Researcher: The target is the probable endolytic peptidoglycan transglycosylase RlpA: MKPFLLFSFLTLFLFSCSRSLYTETGVASWYGDDFHGKKTANGEIFSKRKLTAAHKTLNFNCMVKVTNLDNGKSVVVRINDRGPFVKGRIIDLSKKAAKKIGLIKSGTAKVKIVAVENYKKGK

The starting minibinder is: MLSEKLKEFAKRKGWKYEEYDAGDRLLVFLSNSNDIEFGLSDDKGNFISEETFEKAKKIIEEL

Backbone model:
Amino acid sequence: MKPFLLFSFLTLFLFSCSRSLYTETGVASWYGDDFHGKKTANGEIFSKRKLTAAHKTLNFNCMVKVTNLDNGKSVVVRINDRGPFVKGRIIDLSKKAAKKIGLIKSGTAKVKIVAVENYKKGK
Amino acid sequence: MLSEKLKEFAKRKGWKYEEYDAGDRLLVFLSNSNDIEFGLSDDKGNFISEETFEKAKKIIEEL
Repeated sequence: MKPFLLFSFLTLFLFSCSRSLYTETGVASWYGDDFHGKKTANGEIFSKRKLTAAHKTLNFNCMVKVTNLDNGKSVVVRINDRGPFVKGRIIDLSKKAAKKIGLIKSGTAKVKIVAVENYKKGK
Repeated sequence: MLSEKLKEFAKRKGWKYEEYDAGDRLLVFLSNSNDIEFGLSDDKGNFISEETFEKAKKIIEEL
């Protein structure tokens, strides 16, 4: 019998299951007013007054906690758009979300984001 | 209440517990002193299910 094959099979399975946690650190910015009323990548109409955000790869409708590392303020947003595609920027927030974490005046800040794993609302 | 049981379990293990009411569901965020943080939710209802409770316990015990 080949315990080596069984061991290798178990290792591959465990590696696939390790994606239960998602955290990321990087720069956040926020949408300018000109984007209000335009269609997002998931087909919604963007509102600067809703708690939403853009991320390059997180599933649409995933809930994400965003913490501004300069002041410790947090907000929870729903991913409904793609981007940003600028090196070092990891998330673009609605104006409402940016205001809640004190990002408006600075324009950008270093953030930590934590995704709610396996969130499937609307799917 | 399973949320109270999870909060007490987390405290005993040195983890901080936060809830966020998203309106149609409850989100739970758990973090430890090594800056490891994760979030879980249930569909439908503003409560923690037994499935989510056991998942959170397992993650905390593994980390």

Modeller: All structures and binding effects here are computed, not measured.

Researcher: In the binder's second strand, Leu27 lies against target Met63 and Val116, and Phe29 covers target Lys65, Val76, Val114 and Val116. In its third, Glu37 pairs with target Lys65 and Lys112, and Leu40 grazes Val116. How is Leu27Met/Phe29His/Glu37Met/Leu40Thr expected to affect affinity?

Modeller: A large decrease, with no reliable bound pose. Losing salt bridges and hydrophobic cover could both contribute.

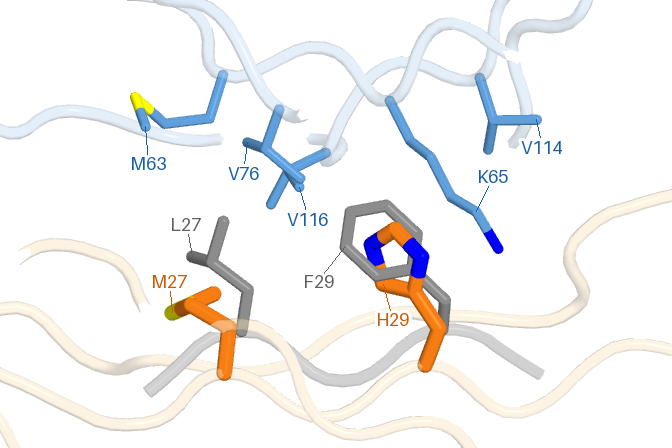
Phe29His/Leu27Met is overlaid on the parent's pose near target Met63, Lys65 and Val116, with old side chains gray, new ones orange and target residues blue. The close-ups each come from a single predicted structure, whose polar contacts are dashed; the text follows the consensus of the predictions, so the two can differ.

Researcher: Binder Glu18, in the first strand, forms a salt bridge with target Lys65. Hypothetically, would Glu18Arg make binding worse or better?

Modeller: Far worse, and no convincing complex is predicted. Arginine probably turns attraction to that lysine into repulsion.

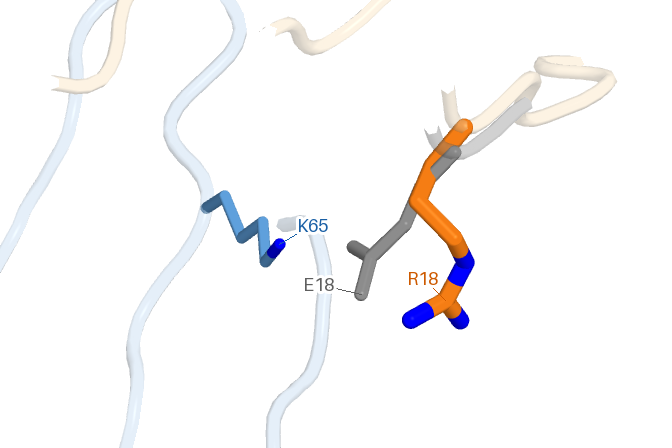
Glu18Arg is shown with target Lys65.

Researcher: Binder Tyr20, on that strand, rests on target Val76, while loop residue Asp24 has no lasting contact. Is Tyr20Asp/Asp24Leu predicted to improve on the parent?

Modeller: No, a big step backward, leaving the pose uncertain. Aspartate would cover valine poorly, though either change could be responsible.

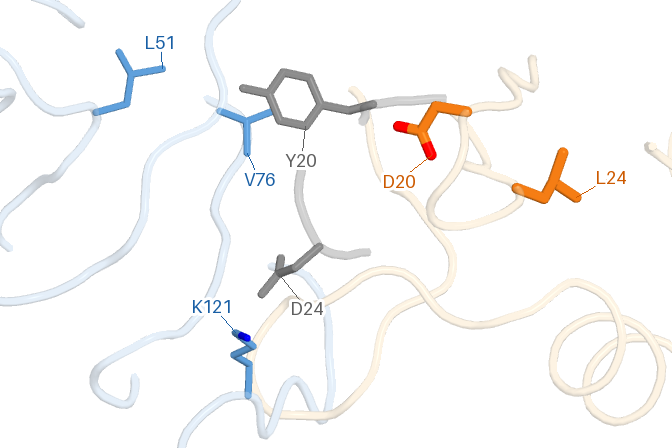
Tyr20Asp/Asp24Leu is overlaid on the parent's pose near target Leu51, Val76 and Lys121.

Researcher: In the binder's third strand, Phe38 contacts target Leu21, and Leu40 skims target Val116. What is expected of affinity with Phe38Trp/Leu40Tyr?

Modeller: A steep decrease, without a dependable pose. Both side chains grow, so crowding is plausible.

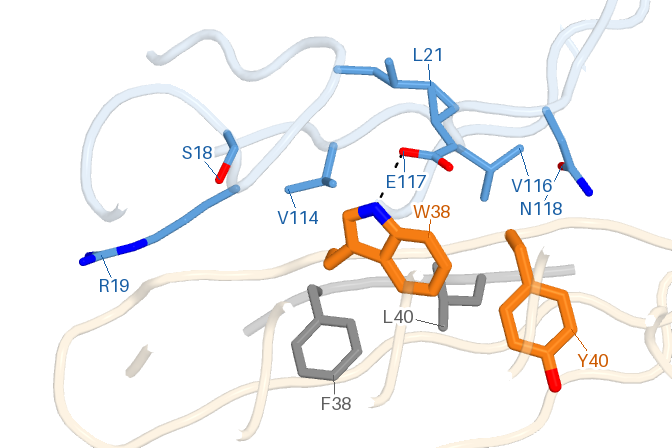
Phe38Trp/Leu40Tyr is shown with target Leu21, Val116 and Glu117.

Researcher: Glu18Asp/Tyr20Arg/Leu27Phe/Glu37Arg alters the binder's partners for target Lys65, Lys112, Val76, Met63 and Val116. Would modelled binding be worse or better?

Modeller: Much worse, and the binder cannot be placed reliably. Its new arginines may repel the target lysines, but no change is isolated.

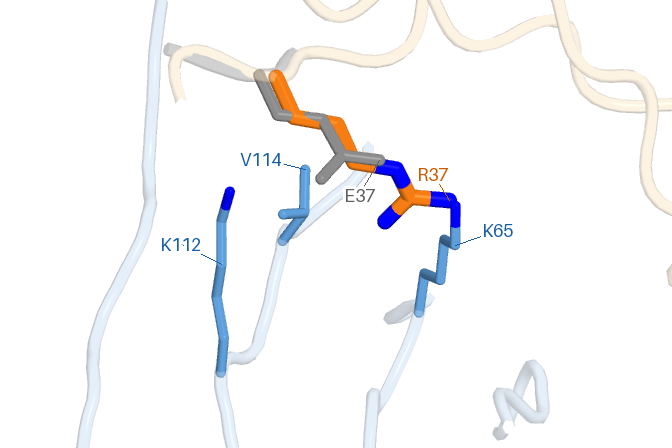
Glu37Arg is overlaid on the parent's pose near target Lys65, Lys112 and Val114.

Researcher: Phe29Asp replaces the binder ring covering target Lys65, Val76, Val114 and Val116. Is this mutant a predicted improvement?

Modeller: No, a major step backward, with no trustworthy pose. Burying a charge among valines is probably costly, and the earlier histidine was also more polar than phenylalanine.

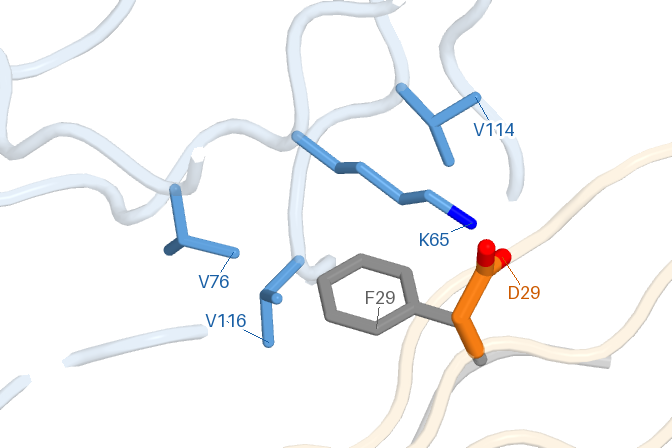
Phe29Asp is overlaid on the parent's pose near target Lys65, Val76, Val114 and Val116.

Researcher: In the binder's loops, Arg25 hydrogen-bonds to target Tyr119 and lies against Lys121, while Ala22 and Asp43 graze target Met63 and Lys121 respectively. Lys5, in its first helix, has no stable contact. How should Lys5Glu/Ala22Met/Arg25Met/Asp43Lys affect affinity?

Modeller: A large predicted decrease, with the pose unresolved. Losing the hydrogen bond or adding lysine near target Lys121 might explain it, but the changes cannot be judged separately here.

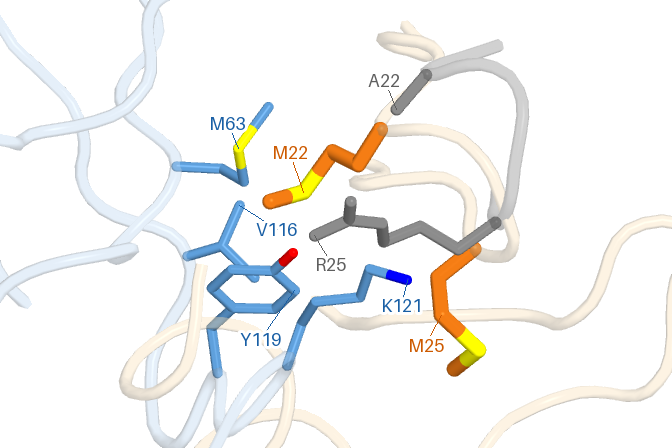
Arg25Met/Ala22Met is overlaid on the parent's pose near target Met63, Tyr119 and Lys121.

Researcher: Binder Gly39, in the third strand, hydrogen-bonds backbone to backbone with target Glu117. Would Arg25Thr/Gly39Val, which also replaces target Tyr119's partner, bind worse or better?

Modeller: Far worse in the prediction, which offers no reliable complex. Branched valine may obstruct the backbone pairing, although losing arginine could matter too.

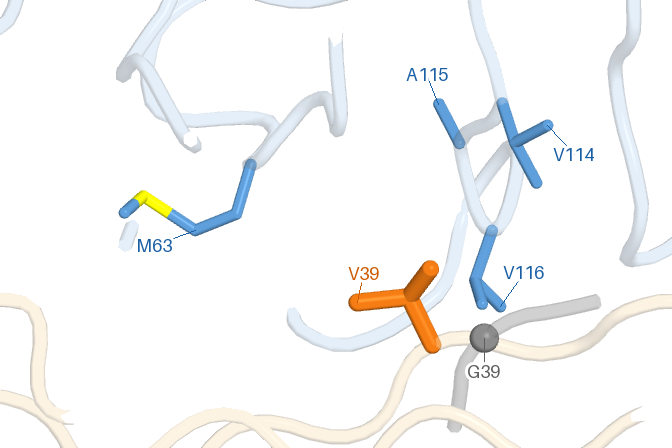
Gly39Val is shown with target Met63, Val114, Ala115 and Val116.

Researcher: Is Gly39Lys alone, at that same backbone contact, predicted to be an improvement?

Modeller: No, a long step backward, with no credible pose. Together with the valine mutant, this suggests there is little room for a side chain.

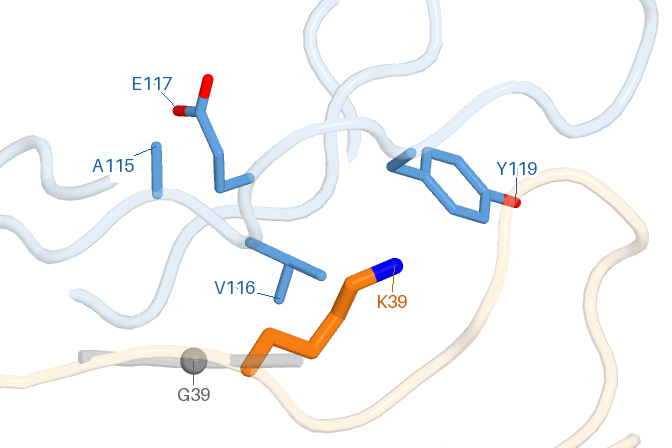
Gly39Lys is overlaid on the parent's pose near target Ala115, Val116 and Glu117.

Researcher: Binder Leu40 only brushes target Val116. What is the expected effect of Leu40Arg on affinity?

Modeller: A sharp decrease, and the placement becomes uncertain. So light a contact does not explain it. Leucine may support the binder's fold, which would also fit the threonine and tyrosine mutants.

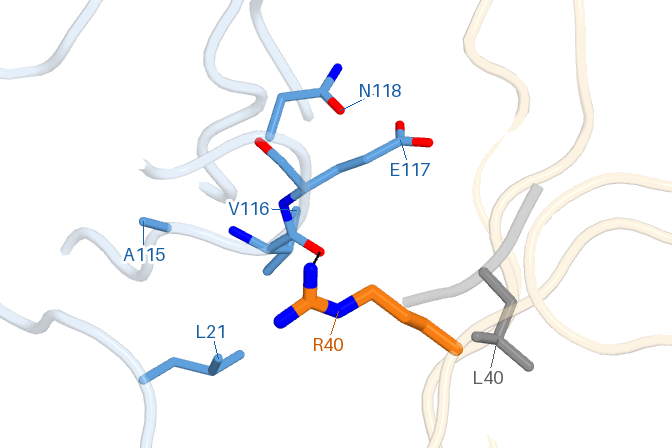
Leu40Arg is shown with target Leu21, Val116 and Glu117.

Researcher: The parent is still the starting design, whose loop residue Ala22 just reaches target Met63. Hypothetically, would Ala22Met alone bind worse or better?

Modeller: Better, by prediction, and it becomes the parent. Met22 settles against target Val76, and binder Tyr20 gains contact with target Lys65. The longer side chain probably extends the hydrophobic cover, a benefit masked in the earlier combination.

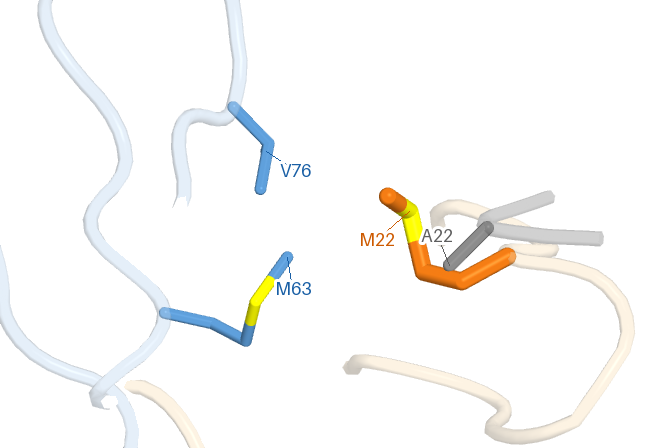
Ala22Met is shown with target Met63 and Val76.

Researcher: Binder Tyr20 now touches target Lys65 and Val76, and Lys55, in the binder's second helix, hydrogen-bonds to target Asn118. Is Tyr20Trp/Lys55Arg predicted to improve on this parent?

Modeller: Yes, an improvement, and both changes carry forward. Trp20 spans target Lys65, Ser74, Val75 and Val76, while Arg55 forms a salt bridge with target Glu117 and meets Tyr119. Binder Leu27 gains target Val76, though binder Arg25 stops packing against Tyr119. The broader ring, the new charge pair or both may be responsible.

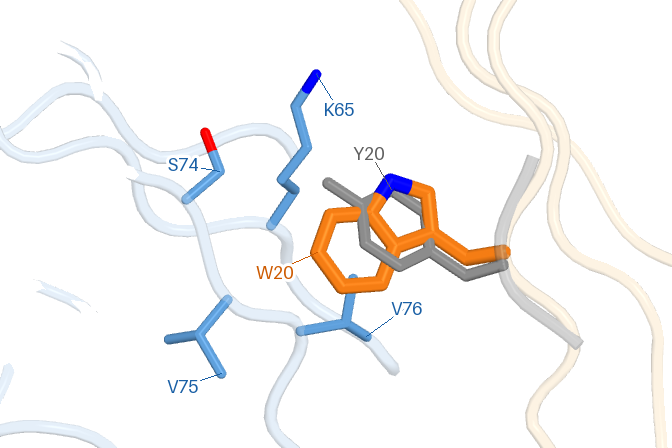
Tyr20Trp is shown with target Lys65, Ser74, Val75 and Val76.

Researcher: Binder Ile59, also in the second helix, sits against target Leu21. What does Ile59Gln do to expected affinity?

Modeller: It decreases, so the parent stays. Gln59 only skims target Ser20 and Leu21, and binder Ser41 loses its backbone hydrogen bond to target Glu117. A polar amide probably suits the leucine less well.

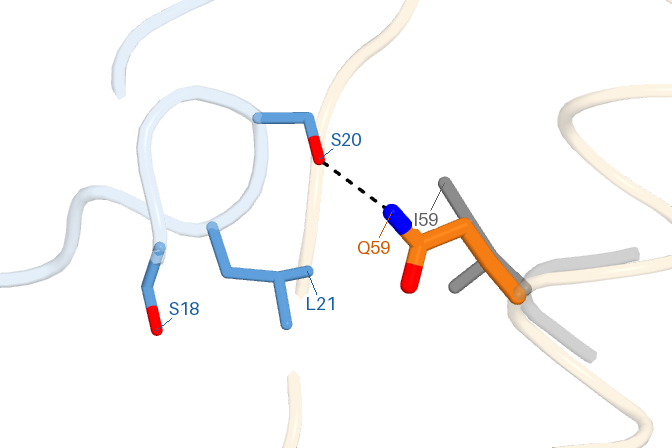
Ile59Gln is shown with target Ser18, Ser20 and Leu21.

Researcher: Binder Glu18 pairs with target Lys65, and Leu27 covers target Met63, Val76 and Val116. In a binder loop, Ser41 bonds to target Glu117 and Asp42 grazes Asn118. Would Glu18Lys/Leu27Ile/Ser41Asp/Asp42Ser bind worse or better?

Modeller: Worse, as modelled, and the pose shifts. Lys18 and Ser42 have no steady partners, Ile27 loses target Val116, and Asp41 touches that valine instead of bonding to Glu117. New contacts, including binder Met22 with target Leu51, apparently fail to compensate. The lost salt bridge echoes Glu18Arg, but may not be the only cause.

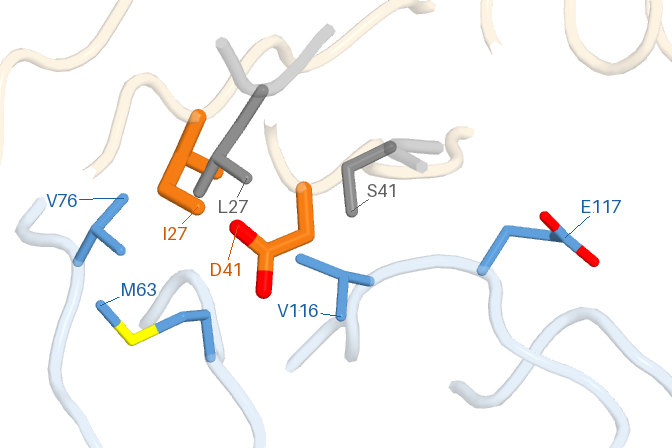
Leu27Ile/Ser41Asp is shown with target Met63, Val76, Val116 and Glu117.

Researcher: Binder Asp35, in the third strand, has a backbone hydrogen bond to target Lys112, and Glu51, in the second helix, brushes target Tyr119. The binder's loop Gly45 and helical Lys58 lack steady contacts. Is Asp35Gly/Gly45Pro/Glu51Val/Lys58Arg a predicted improvement?

Modeller: Yes, and it becomes the parent. Val51 rests against target Tyr119, Gly35 only grazes Lys112, and binder Asp43 moves from target Lys120 to Asn118. Valine may suit the aromatic ring, and proline may stiffen the loop, but neither can be credited alone.

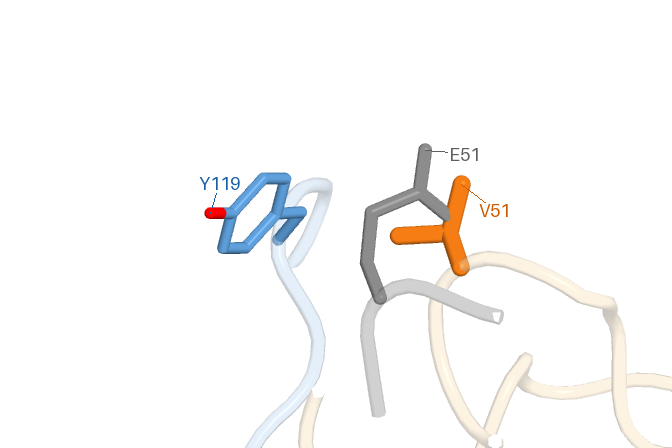
Glu51Val is shown with target Tyr119.

Researcher: Binder Gly39 and Ser41 both bond to target Glu117's backbone. In the binder's loops, Asp42 lightly touches target Asn118, and Leu63 skims target Ser16 and Leu21. How is Gly39Tyr/Ser41Lys/Asp42Leu/Leu63His expected to affect affinity?

Modeller: A large decrease, with no reliable pose, so the parent stays. Tyrosine may block the backbone pairing, as suspected for valine and lysine at binder position 39, though the other changes may contribute.

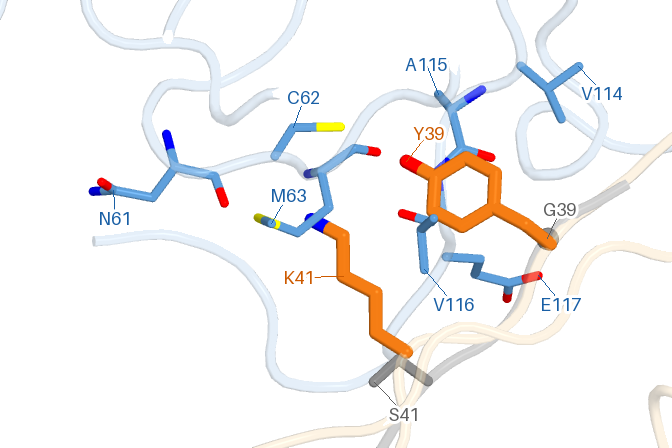
Gly39Tyr/Ser41Lys is overlaid on the parent's pose near target Met63, Val116 and Glu117.

Researcher: Which design is best overall?

Modeller: The one carrying Tyr20Trp/Ala22Met/Asp35Gly/Gly45Pro/Glu51Val/Lys55Arg/Lys58Arg. It is predicted to bind far better than the start, with a confidently modelled interface.

Its sequence is: MLSEKLKEFAKRKGWKYEEWDMGDRLLVFLSNSNGIEFGLSDDKPNFISEVTFERAKRIIEEL

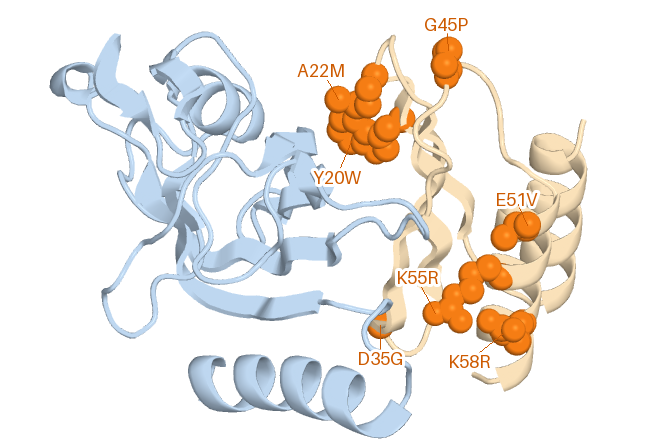
The final complex shows the target in pale blue and the binder in pale orange, with side chains that differ from the start as orange spheres.

Researcher: What does this target want from a binder?

Modeller: The predictions favor hydrophobic cover over target Met63, Val76, Val114 and Val116, supplied by the binder's aromatic Trp20 and Phe29, with Met22 and Leu27. Beside that patch, they favor acidic binder residues: Glu18 for target Lys65, and Glu37 for both Lys65 and Lys112.

They also favor backbone pairing with target Glu117 through binder Gly39 and Ser41, with Leu40 retained between them. Nonpolar binder Phe38 and Ile59 meet target Leu21. Binder Val51 against target Tyr119 and Arg55 opposite target Glu117 fit too, though each arrived with other changes.

The predictions argue against positive charge at binder positions 18 and 40, aspartate at 29, a polar replacement at 59 and bulk at 39.